# Mutations in an antibody Fv against a Bacillaceae MoaD/ThiS family protein

Target, a MoaD/ThiS family protein from Bacillaceae (residues unprefixed): MSVQITFSGSLVNQSTPEVWNVLEEEFESVILLLKKEKPSLYKKIIDSNGNFRSFVGVYLNGTQLEGHFKDIKLRQNDEVLFIGSVAGG

Starting Fv (heavy chain H: and light chain L:, each numbered sequentially): VH: EVQLVESGGGLVQPGGSLRLSCAASGYPFEYFYMHWVRQAPGKGLEWVGMIQPRNGDTRFNPNFKDRFTISADTSKNTAYLQMNSLRAEDTAVYYCATSFSSPSYLNYWGQGTLVTVSS VL: DIQMTQSPSSLSASVGDRVTITCKSSQSITDSKDGSNYLAWYQQKPGKAPKLLIYWADRLQSGVPSRFSGSGSGTDFTLTISSLQPEDFATYYCQQFRTLPLTFGQGTKVEIK

Modelled complex:
Amino acid sequence: MSVQITFSGSLVNQSTPEVWNVLEEEFESVILLLKKEKPSLYKKIIDSNGNFRSFVGVYLNGTQLEGHFKDIKLRQNDEVLFIGSVAGG
Amino acid sequence: EVQLVESGGGLVQPGGSLRLSCAASGYPFEYFYMHWVRQAPGKGLEWVGMIQPRNGDTRFNPNFKDRFTISADTSKNTAYLQMNSLRAEDTAVYYCATSFSSPSYLNYWGQGTLVTVSS
Amino acid sequence: DIQMTQSPSSLSASVGDRVTITCKSSQSITDSKDGSNYLAWYQQKPGKAPKLLIYWADRLQSGVPSRFSGSGSGTDFTLTISSLQPEDFATYYCQQFRTLPLTFGQGTKVEIK
């Protein structure tokens, strides 16, 4: 089993979310993978200073991350959600 | 801060019906599962069932499948437990709780609402 | 259904004691491929809702004090409180999440003497 990454439909301009399963051990490595594989999506999530954009929600195992991802380690079965625009609660 | 607030509990006669509500805030409601868990007075925890609010899919503990239904309204960030044909043994505090996946552990819990089934 | 059995049913301990609670499942709740343990622990204080302490058997939920730890695999799991504090007076429940229905242990009541 791996780390599951979900991007909300609004972030990927689709009616359904996009889901990745990756073997990364650090959250920063997920961000680097995103930059490499989906540069347009990366720019929607990460600002020019390398921080999460303020209108993007990022959740790790149901807990919201507050823009500090440099030292976050990932484990087997971790689940990450990127959601754009806080539509609803 | 995640908040879950149950309401709708109260006294009901055997054979009656009751609808509980769980109002959620502070997280993306449609991307988490919502569960109902009950606790009879002085007893342990019993899982009732769950819903995925985004698509309406439900799963139930077989003990409840013909009497209870679960629904959600994503426009109100609210889940519901409809209880029918109530019996004395259904007397319990009913909690709503969230998980990020299914089956899973339950990240956040509401305060509970008491249902008493008594003549 | 997977049955969960806790022991002891209750215990009394002094502030500062190390407390150990065990939980046994009726069948393995460890993934045969990757060794993941489908077990969670909850704390419930009188008149309050349960609170998640530990998930995946040994991972601390955000905001939970580091004196709480979990271990185990297969069918046998342990919750440890390394130095019991007055606020740890509560009932503790284990829960398996390998299969539906989700099932809980019967609880362990911890009283502080």
């Amino acid at each position: 089993m791996s780390v599951q990454i979900t991007f909300s439909g609004s972030l990927v301009n689709q009616s359904t979310p996009e889901v990745w399963n990756v073997l990364e051990e650090e959250f920063e490595s997920v961000i680097l993978l995103l930059k490499k594989e989906k540069p347009s999506l990366y720019k929607k999530i990460i600002d020019s200073n390398g921080n999460f954009r303020s209108f993007v929600g990022v959740y790790l195992n149901g807990t919201q991350l507050e823009g500090h991802f440099k030292d976050i380690k990932l484990r087997q079965n971790d689940e990450v959600l990127f959601i754009g625009s806080v539509a609803g609660g | 801060e995640v908040q879950l607030v149950e309401s709708g509990g109260g006294l009901v006669q055997p054979g009656g019906s009751l609808r509980l509500s769980c109002a959620a805030s502070g997280y993306p409601f449609e991307y988490f599962y919502m569960h109902w868990v009950r606790q009879a007075p002085g007893k342990g925890l019993e899982w009732v069932g769950m819903i995925q609010p985004r698509n309406g899919d439900t799963r139930f503990n077989p003990n409840f499948k013909d009497r209870f239904t679960i629904s959600a309204d994503t426009s109100k960030n609210t889940a519901y437990l409809q209880m029918n044909s109530l019996r004395a043994e259904d007397t319990a505090v009913y909690y709503c709780a969230t998980s990020f996946s299914s089956p899973s552990y339950l990240n956040y819990w509401g305060q509970g609402t008491l249902v008493t089934v008594s003549s | 259904d997977i049955q969960m059995t806790q022991s002891p049913s209750s215990l009394s301990a002094s502030v500062g004691d190390r407390v150990t609670i065990t939980c046994k499942s009726s069948q393995s709740i460890t993934d045969s491929k990757d060794g993941s343990n489908y077990l969670a622990w909850y704390q419930q204080k009188p008149g309050k809702a349960p609170k998640l302490l530990i998930y995946w058997a040994d991972r601390l939920q955000s905001g939970v004090p580091s004196r709480f730890s979990g271990s185990g695999s297969g069918t046998d799991f342990t919750l440890t409180i390394s130095s019991l504090q007055p606020e740890d007076f509560a009932t503790y429940y284990c829960q398996q999440f390998r299969t539906l229905p989700l099932t809980f242990g019967q609880g362990t009541k911890v009283e502080i003497k």

All structures and binding outcomes here were computed, and none was measured experimentally.

## H:Y27M/H:Y105H/H:Y108M

Versus the starting design, the H:Y27M/H:Y105H/H:Y108M mutant was predicted to be the weaker binder. In CDR-H3, H:Y108 had hydrogen-bonded to the backbone of target G62, and H:Y105 had grazed N61. Neither replacement kept a steady contact, and H:F32 also lost G62. In CDR-H1, H:M27 only brushed Y59, as tyrosine had. Loosening around the N61–G62 loop may have outweighed gains elsewhere, including a bond from the H:G26 backbone to Y59.

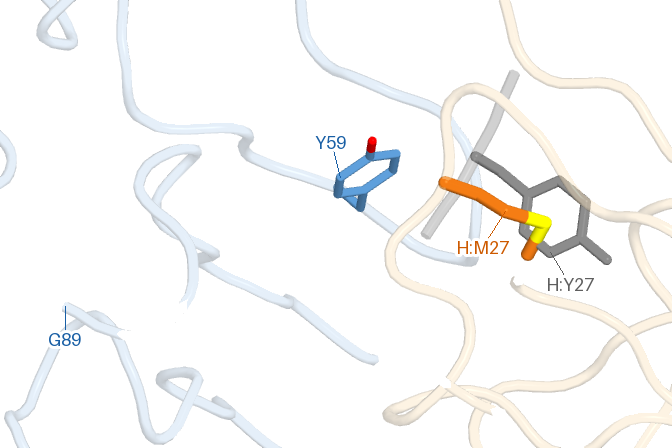
H:Y27M near target Y59 and G89, with the old side chain gray, the new one orange and target residues blue. Throughout, dashed lines are the polar contacts of just the one model drawn; the text follows the consensus of the predictions, so the two can differ.

## H:P28E/L:Y55R/L:S62R

With H:P28E/L:Y55R/L:S62R, the binder was predicted to bind much less tightly, and the complex could not be modelled confidently. H:P28 in CDR-H1 had rested against Y59 and I83, a largely nonpolar strand surface likely to disfavor glutamate. The arginines replaced marginal contacts with N61 and T63, so any of the three new charges could have been responsible.

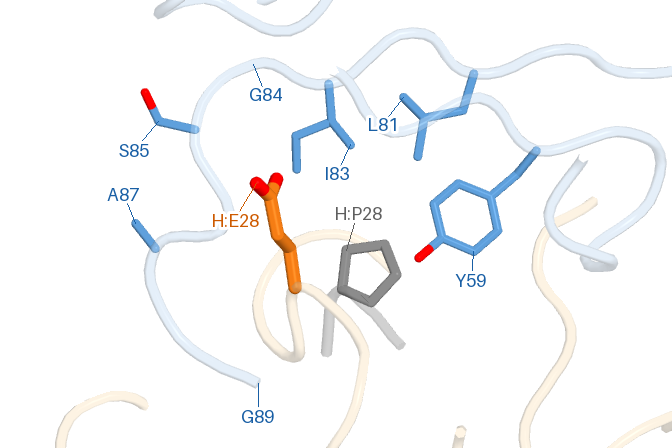
H:P28E near target Y59, L81 and I83, with the mutant laid onto the earlier design's pose.

## H:Y27H/H:S101T/L:S62L

The predicted result of H:Y27H/H:S101T/L:S62L was a setback. H:S101 in CDR-H3 had hydrogen-bonded to E79, whereas threonine only lay against it, possibly leaving the carboxylate less well paired. H:H27 remained peripheral to Y59, and L:L62 in CDR-L2 merely skimmed T63 and L65.

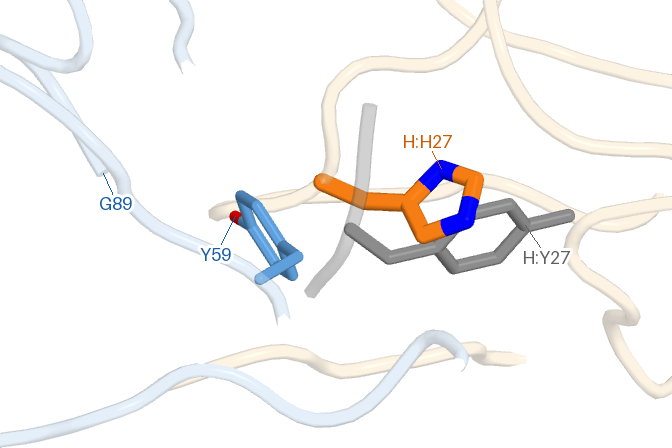
H:Y27H near target Y59 and G89.

## H:G26T/H:Y108D/L:W56F

Against the starting design, still the current lead, H:G26T/H:Y108D/L:W56F was predicted to be a far weaker binder, with no reliable placement. Aspartate lacked the reach and donor hydroxyl that H:Y108 had offered the G62 backbone. Phenylalanine shrank the CDR-L2 ring that had covered N77, and threonine may have constrained the backbone at H:G26, beside Y59.

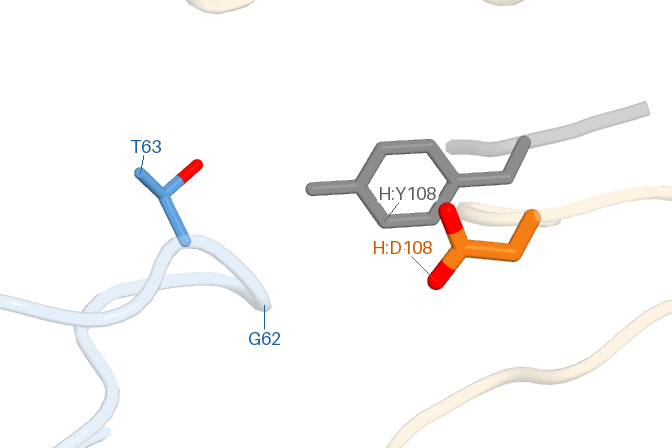
H:Y108D near target G62 and T63.

## H:F32G/H:F100Y/L:R59A

With H:F32G/H:F100Y/L:R59A, modelled binding fell sharply and the pose became uncertain. Glycine removed the ring that had met G62, while tyrosine added a hydroxyl where H:F100 had nestled among N61, G62, E79 and L81. L:R59 in CDR-L2 had formed a salt bridge with D78, bonded to the Q76 backbone and leaned on R75 despite their like charges. Alanine could supply neither polar interaction.

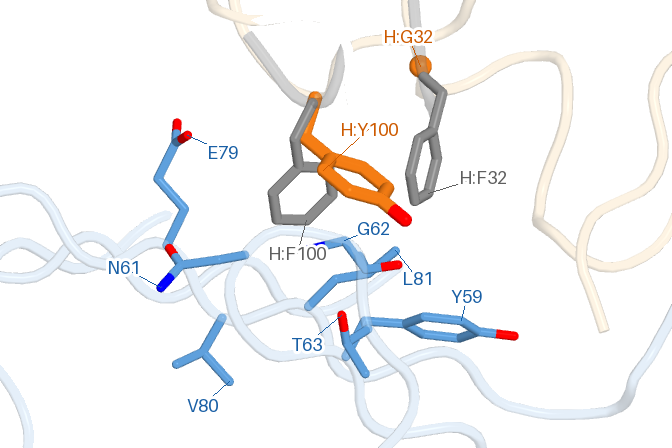
H:F100Y/H:F32G near target N61, G62, E79 and L81, with the mutant laid onto the earlier design's pose.

## H:Y31F/H:N107R/L:S36N

In prediction, H:Y31F/H:N107R/L:S36N was a major setback, leaving no trustworthy complex. H:Y31 in CDR-H1 had contacted S8, P17, L81 and I83, and phenylalanine kept its ring but not its hydroxyl. H:N107 had hydrogen-bonded to the N61 backbone, and L:S36 in CDR-L1 to N77. Longer side chains may have fitted those short-range bonds poorly.

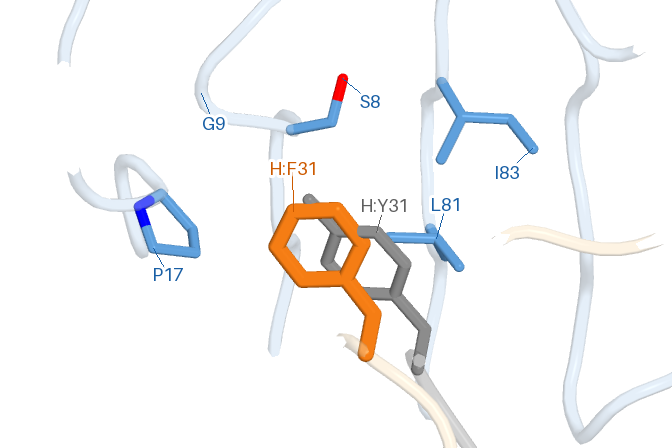
H:Y31F near target S8, G9, P17, L81 and I83.

## H:Y27D/H:F100I/L:S36D

Versus the current lead, H:Y27D/H:F100I/L:S36D was expected to bind far more weakly, and its position on the target was unresolved. Branched isoleucine may have been a poor substitute for the flat H:F100 ring beside N61 and G62. The aspartates added charge near Y59 and in place of the serine hydroxyl bonded to N77, close in sequence to acidic D78 and E79.

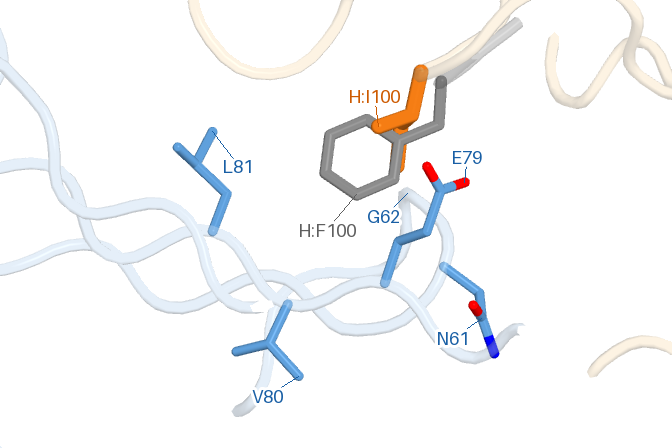
H:F100I near target N61, G62, E79 and L81, with the mutant laid onto the earlier design's pose.

## H:F100M/H:S102T/L:D34N

With H:F100M/H:S102T/L:D34N, the binder was predicted to bind more tightly, and this mutant became the current lead. Flexible methionine retained N61, G62 and E79 but not L81. H:T102, like serine, made no steady contact. L:N34 in CDR-L1 stayed against Q76 but gave up the aspartate's hydrogen bond to it and its contact with M1.

These contacts did not explain the gain. Removing a negative charge near an acidic stretch of the target was one possible contribution.

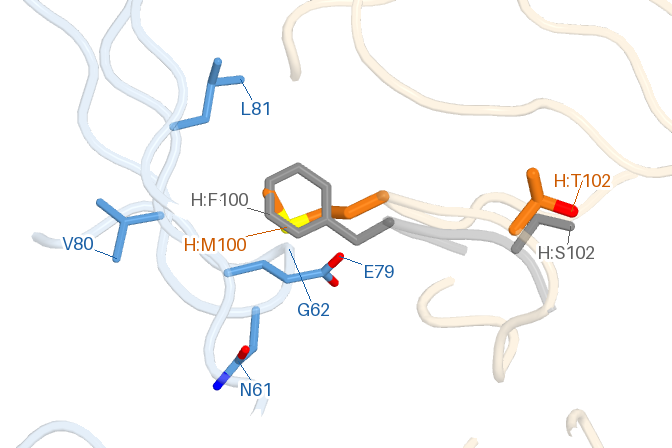
H:F100M/H:S102T near target N61, G62, E79 and L81.

## H:M100F/H:S104T/H:Y105R

The computed result of H:M100F/H:S104T/H:Y105R was a setback. Phenylalanine regained L81, H:T104 stayed clear of the target, and H:R105 turned a glancing contact with E79 into a salt bridge. However, H:Y31 lost a hydrogen bond to the G9 backbone present in the current lead, and L:N34 left Q76. The new ion pair apparently did not compensate.

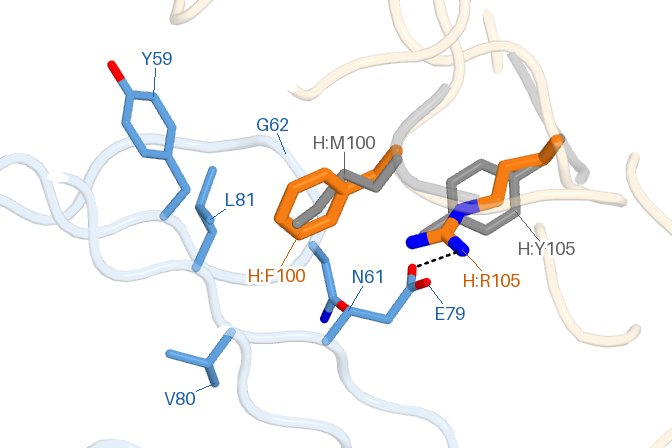
H:M100F/H:Y105R near target N61, G62, E79 and L81.

## H:Q52D/H:R54Q/H:M100F

Compared with the current lead, H:Q52D/H:R54Q/H:M100F was predicted to be much the weaker binder, and no dependable pose emerged. In CDR-H2, H:R54 had lain against P17, while H:Q52 had no steady partner. Phenylalanine at H:100 had been accommodated before, so suspicion fell on the shortened side chain at H:54 and the more negative loop.

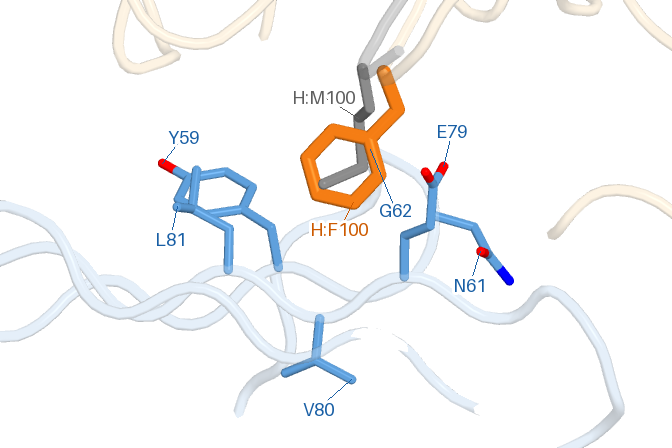
H:M100F near target N61, G62, E79 and L81.

## H:G26F/H:Y31S/H:S101N

With H:G26F/H:Y31S/H:S101N, the modelled binder held the target less tightly. H:S31 touched L81 but lost the tyrosine's contacts with S8, P17 and I83 and its bond to the G9 backbone. H:N101 preserved the bond to E79, and H:F26 added little at Y59. The vacated aromatic site was the likeliest cause, despite new contacts from H:F32, H:Y108 and L:Y55.

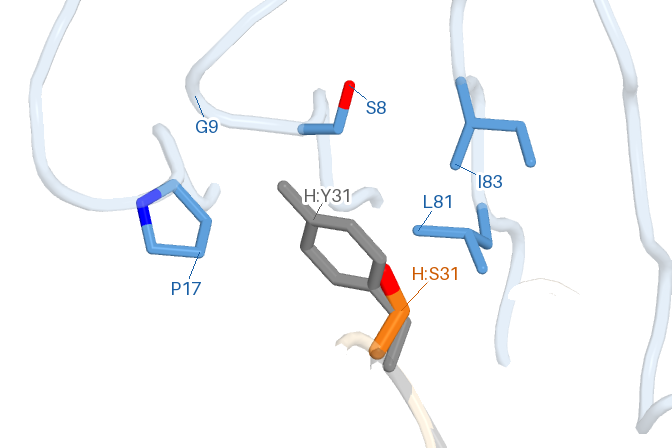
H:Y31S near target S8, G9, P17, L81 and I83.

## H:R54Q/H:M100F/L:Q61E

H:R54Q/H:M100F/L:Q61E amounted to a large predicted setback, without a credible binding mode. Glutamine again replaced the arginine that met P17, and L:Q61E put an acid in CDR-L2 where glutamine had grazed T63. The recurrence suggested a role for H:R54, although both mutants also carried H:M100F and an added negative charge.

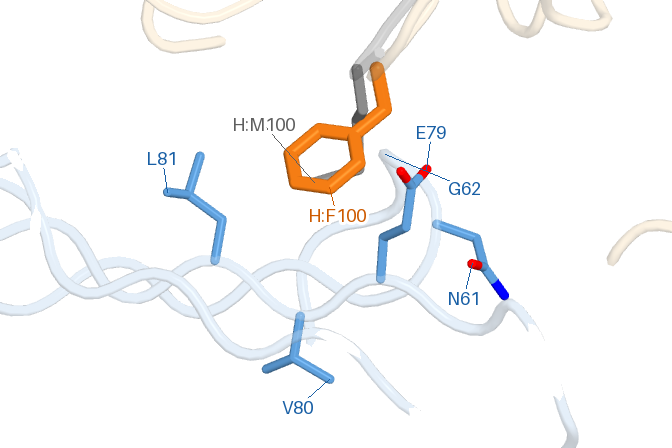
H:M100F near target N61, G62, E79 and L81.

## H:Y27D/H:Y105M/L:S36F

Versus the current lead, H:Y27D/H:Y105M/L:S36F was computed to be the weaker binder. H:D27 gained a hydrogen bond to Y59, H:M105 settled against N61, and H:F32 shifted from G62 to Y59. L:F36 covered Q76 and N77 but could not form the serine's bond to N77. Nonpolar bulk may have been a poor exchange on this amide-rich loop.

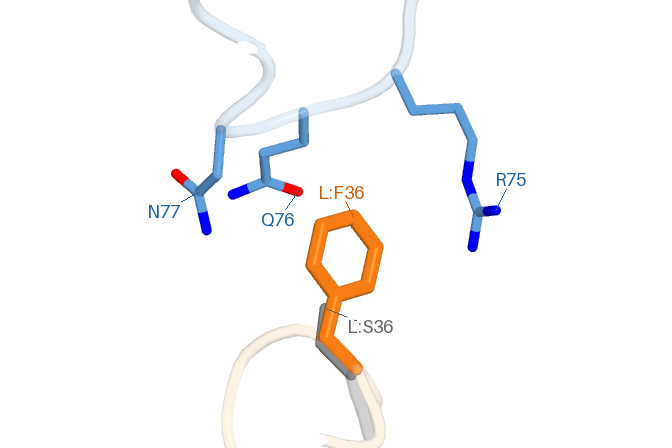
L:S36F near target R75, Q76 and N77, with the old binder laid onto the new pose.

## H:Y27V/H:Y31W/H:M100G

With H:Y27V/H:Y31W/H:M100G, predicted binding weakened. Tryptophan kept the tyrosine's packing partners and reached T6, but lost the bond to G9. Glycine at H:100 gave up N61 and G62 and scarcely met E79, while H:V27 lost touch with Y59. The H:S101 backbone and H:T102 gained bonds to E79, which apparently could not offset these losses.

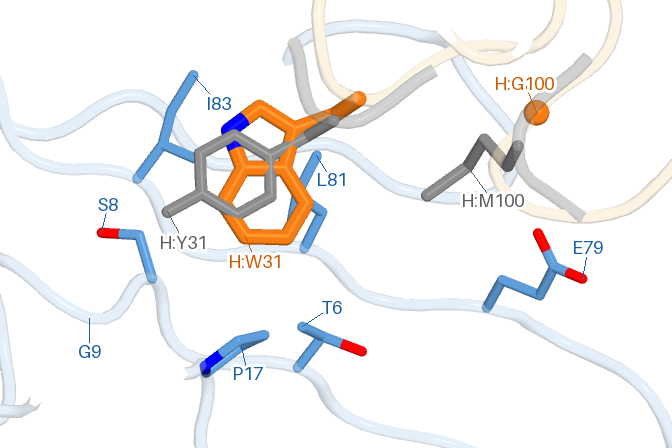
H:Y31W/H:M100G near target T6, S8, G9, P17, E79, L81 and I83.

## H:Y108S/L:S36N/L:W56Y

The prediction for H:Y108S/L:S36N/L:W56Y was a severe setback, with the Fv not reliably docked. H:Y108 had only brushed G62 and T63 in the current lead. The light-chain mutations altered both partners of N77, the hydrogen-bonding L:S36 and the broad ring of L:W56. Disruption there was plausible, though not separable from the loss of the tyrosine.

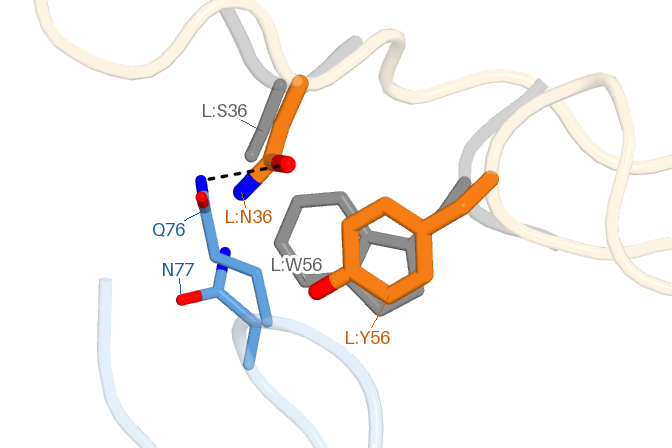
L:S36N/L:W56Y near target Q76 and N77.

## H:M100F/H:S101T/L:N34S

Relative to the current lead, H:M100F/H:S101T/L:N34S was predicted to be the stronger binder, and it was carried forward. Phenylalanine kept N61, G62 and E79 and added Y59, V80 and L81. H:T101 retained the bond to E79, while H:T102 now lay against that glutamate and bonded to it through both backbone and side chain. L:S34 barely reached Q76, and H:N107 lost its bond to N61.

H:M100F and H:S101T had each appeared in poorer mutants, so the gain probably depended on their context, perhaps on the adjacent threonines seating CDR-H3 around E79.

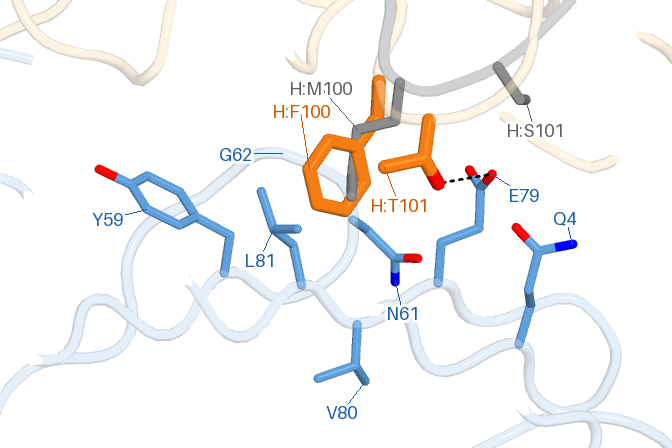
H:M100F/H:S101T near target Y59, N61, G62, E79, V80 and L81.

## H:F29L/H:R54W/L:Y55F

With H:F29L/H:R54W/L:Y55F, the binder was expected to bind far less tightly. Tryptophan still met P17. Framework residue L:Y55 had hydrogen-bonded to R75, whereas phenylalanine, lacking the hydroxyl, lay against N61. Neither residue at H:29 steadily touched the target, yet H:P28 lost Y59, and H:Y31 lost L81 and its bond to G9. A change in internal support may have displaced CDR-H1, although H:Y27 moved against Y59.

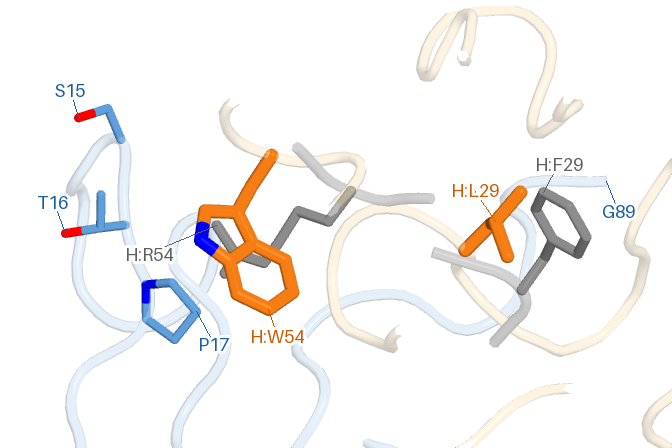
H:R54W/H:F29L near target S15, T16, P17 and G89.

## H:Y27W/H:F100L/H:Y108F

H:Y27W/H:F100L/H:Y108F was a large setback in the prediction. Leucine held N61, G62 and E79 but lost Y59, V80 and L81, and H:T102 disengaged from E79. H:F108 stayed against G62 without the tyrosine's hydrogen bond, and H:W27 grazed I83 instead of Y59. New bonds to N61 from H:N107 and L:Y55 apparently did not make up for a loosened CDR-H3.

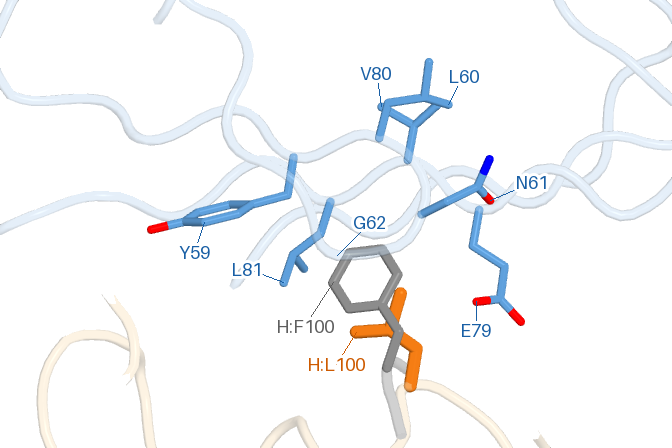
H:F100L near target Y59, N61, G62, E79, V80 and L81.

## Best design and the target's preferences

The best design was the H:M100F/H:S101T/L:N34S mutant, which retained H:S102T and so differed from the start by H:S101T/H:S102T/L:D34S. It was predicted to bind far better than the starting Fv, with a confidently modelled interface.

Final Fv: VH: EVQLVESGGGLVQPGGSLRLSCAASGYPFEYFYMHWVRQAPGKGLEWVGMIQPRNGDTRFNPNFKDRFTISADTSKNTAYLQMNSLRAEDTAVYYCATSFTTPSYLNYWGQGTLVTVSS VL: DIQMTQSPSSLSASVGDRVTITCKSSQSITDSKSGSNYLAWYQQKPGKAPKLLIYWADRLQSGVPSRFSGSGSGTDFTLTISSLQPEDFATYYCQQFRTLPLTFGQGTKVEIK

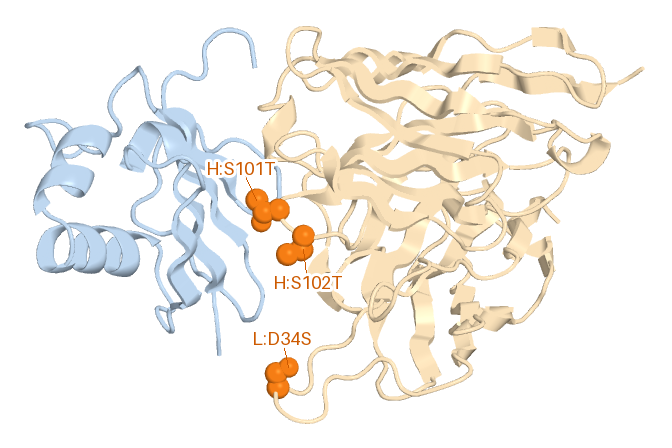
The whole final complex, with the target pale blue, the binder pale orange and side chains differing from the start as orange spheres.

No mutation was tested alone, so each preference was an inference. On the strand surface, the predictions favored compact, nonpolar H:P28 against Y59 and I83, and tyrosine at H:31 to cover S8, P17, L81 and I83 while bonding to G9. Phenylalanine at H:100 spanned that surface and the N61–G62 loop, with methionine workable in another context. Beside it, small hydroxyl-bearing residues, best as the H:T101/H:T102 pair, suited E79. H:F32 and H:Y108 supplied rings at G62, and H:R54 met P17.

Along the R75–D78 loop, the predictions favored L:S36 and L:W56 at N77, the L:Y55 hydroxyl at R75, and positively charged L:R59 for Q76 and D78. Both improvements carried a neutral polar residue at L:34.

The predictions argued against shrinking H:Y31, placing glycine or branched aliphatic residues at H:100, removing hydrogen-bonding tyrosine hydroxyls, and adding acidic residues around the interface. Isolated new contacts, even a salt bridge, brought no predicted gain when established ones were lost.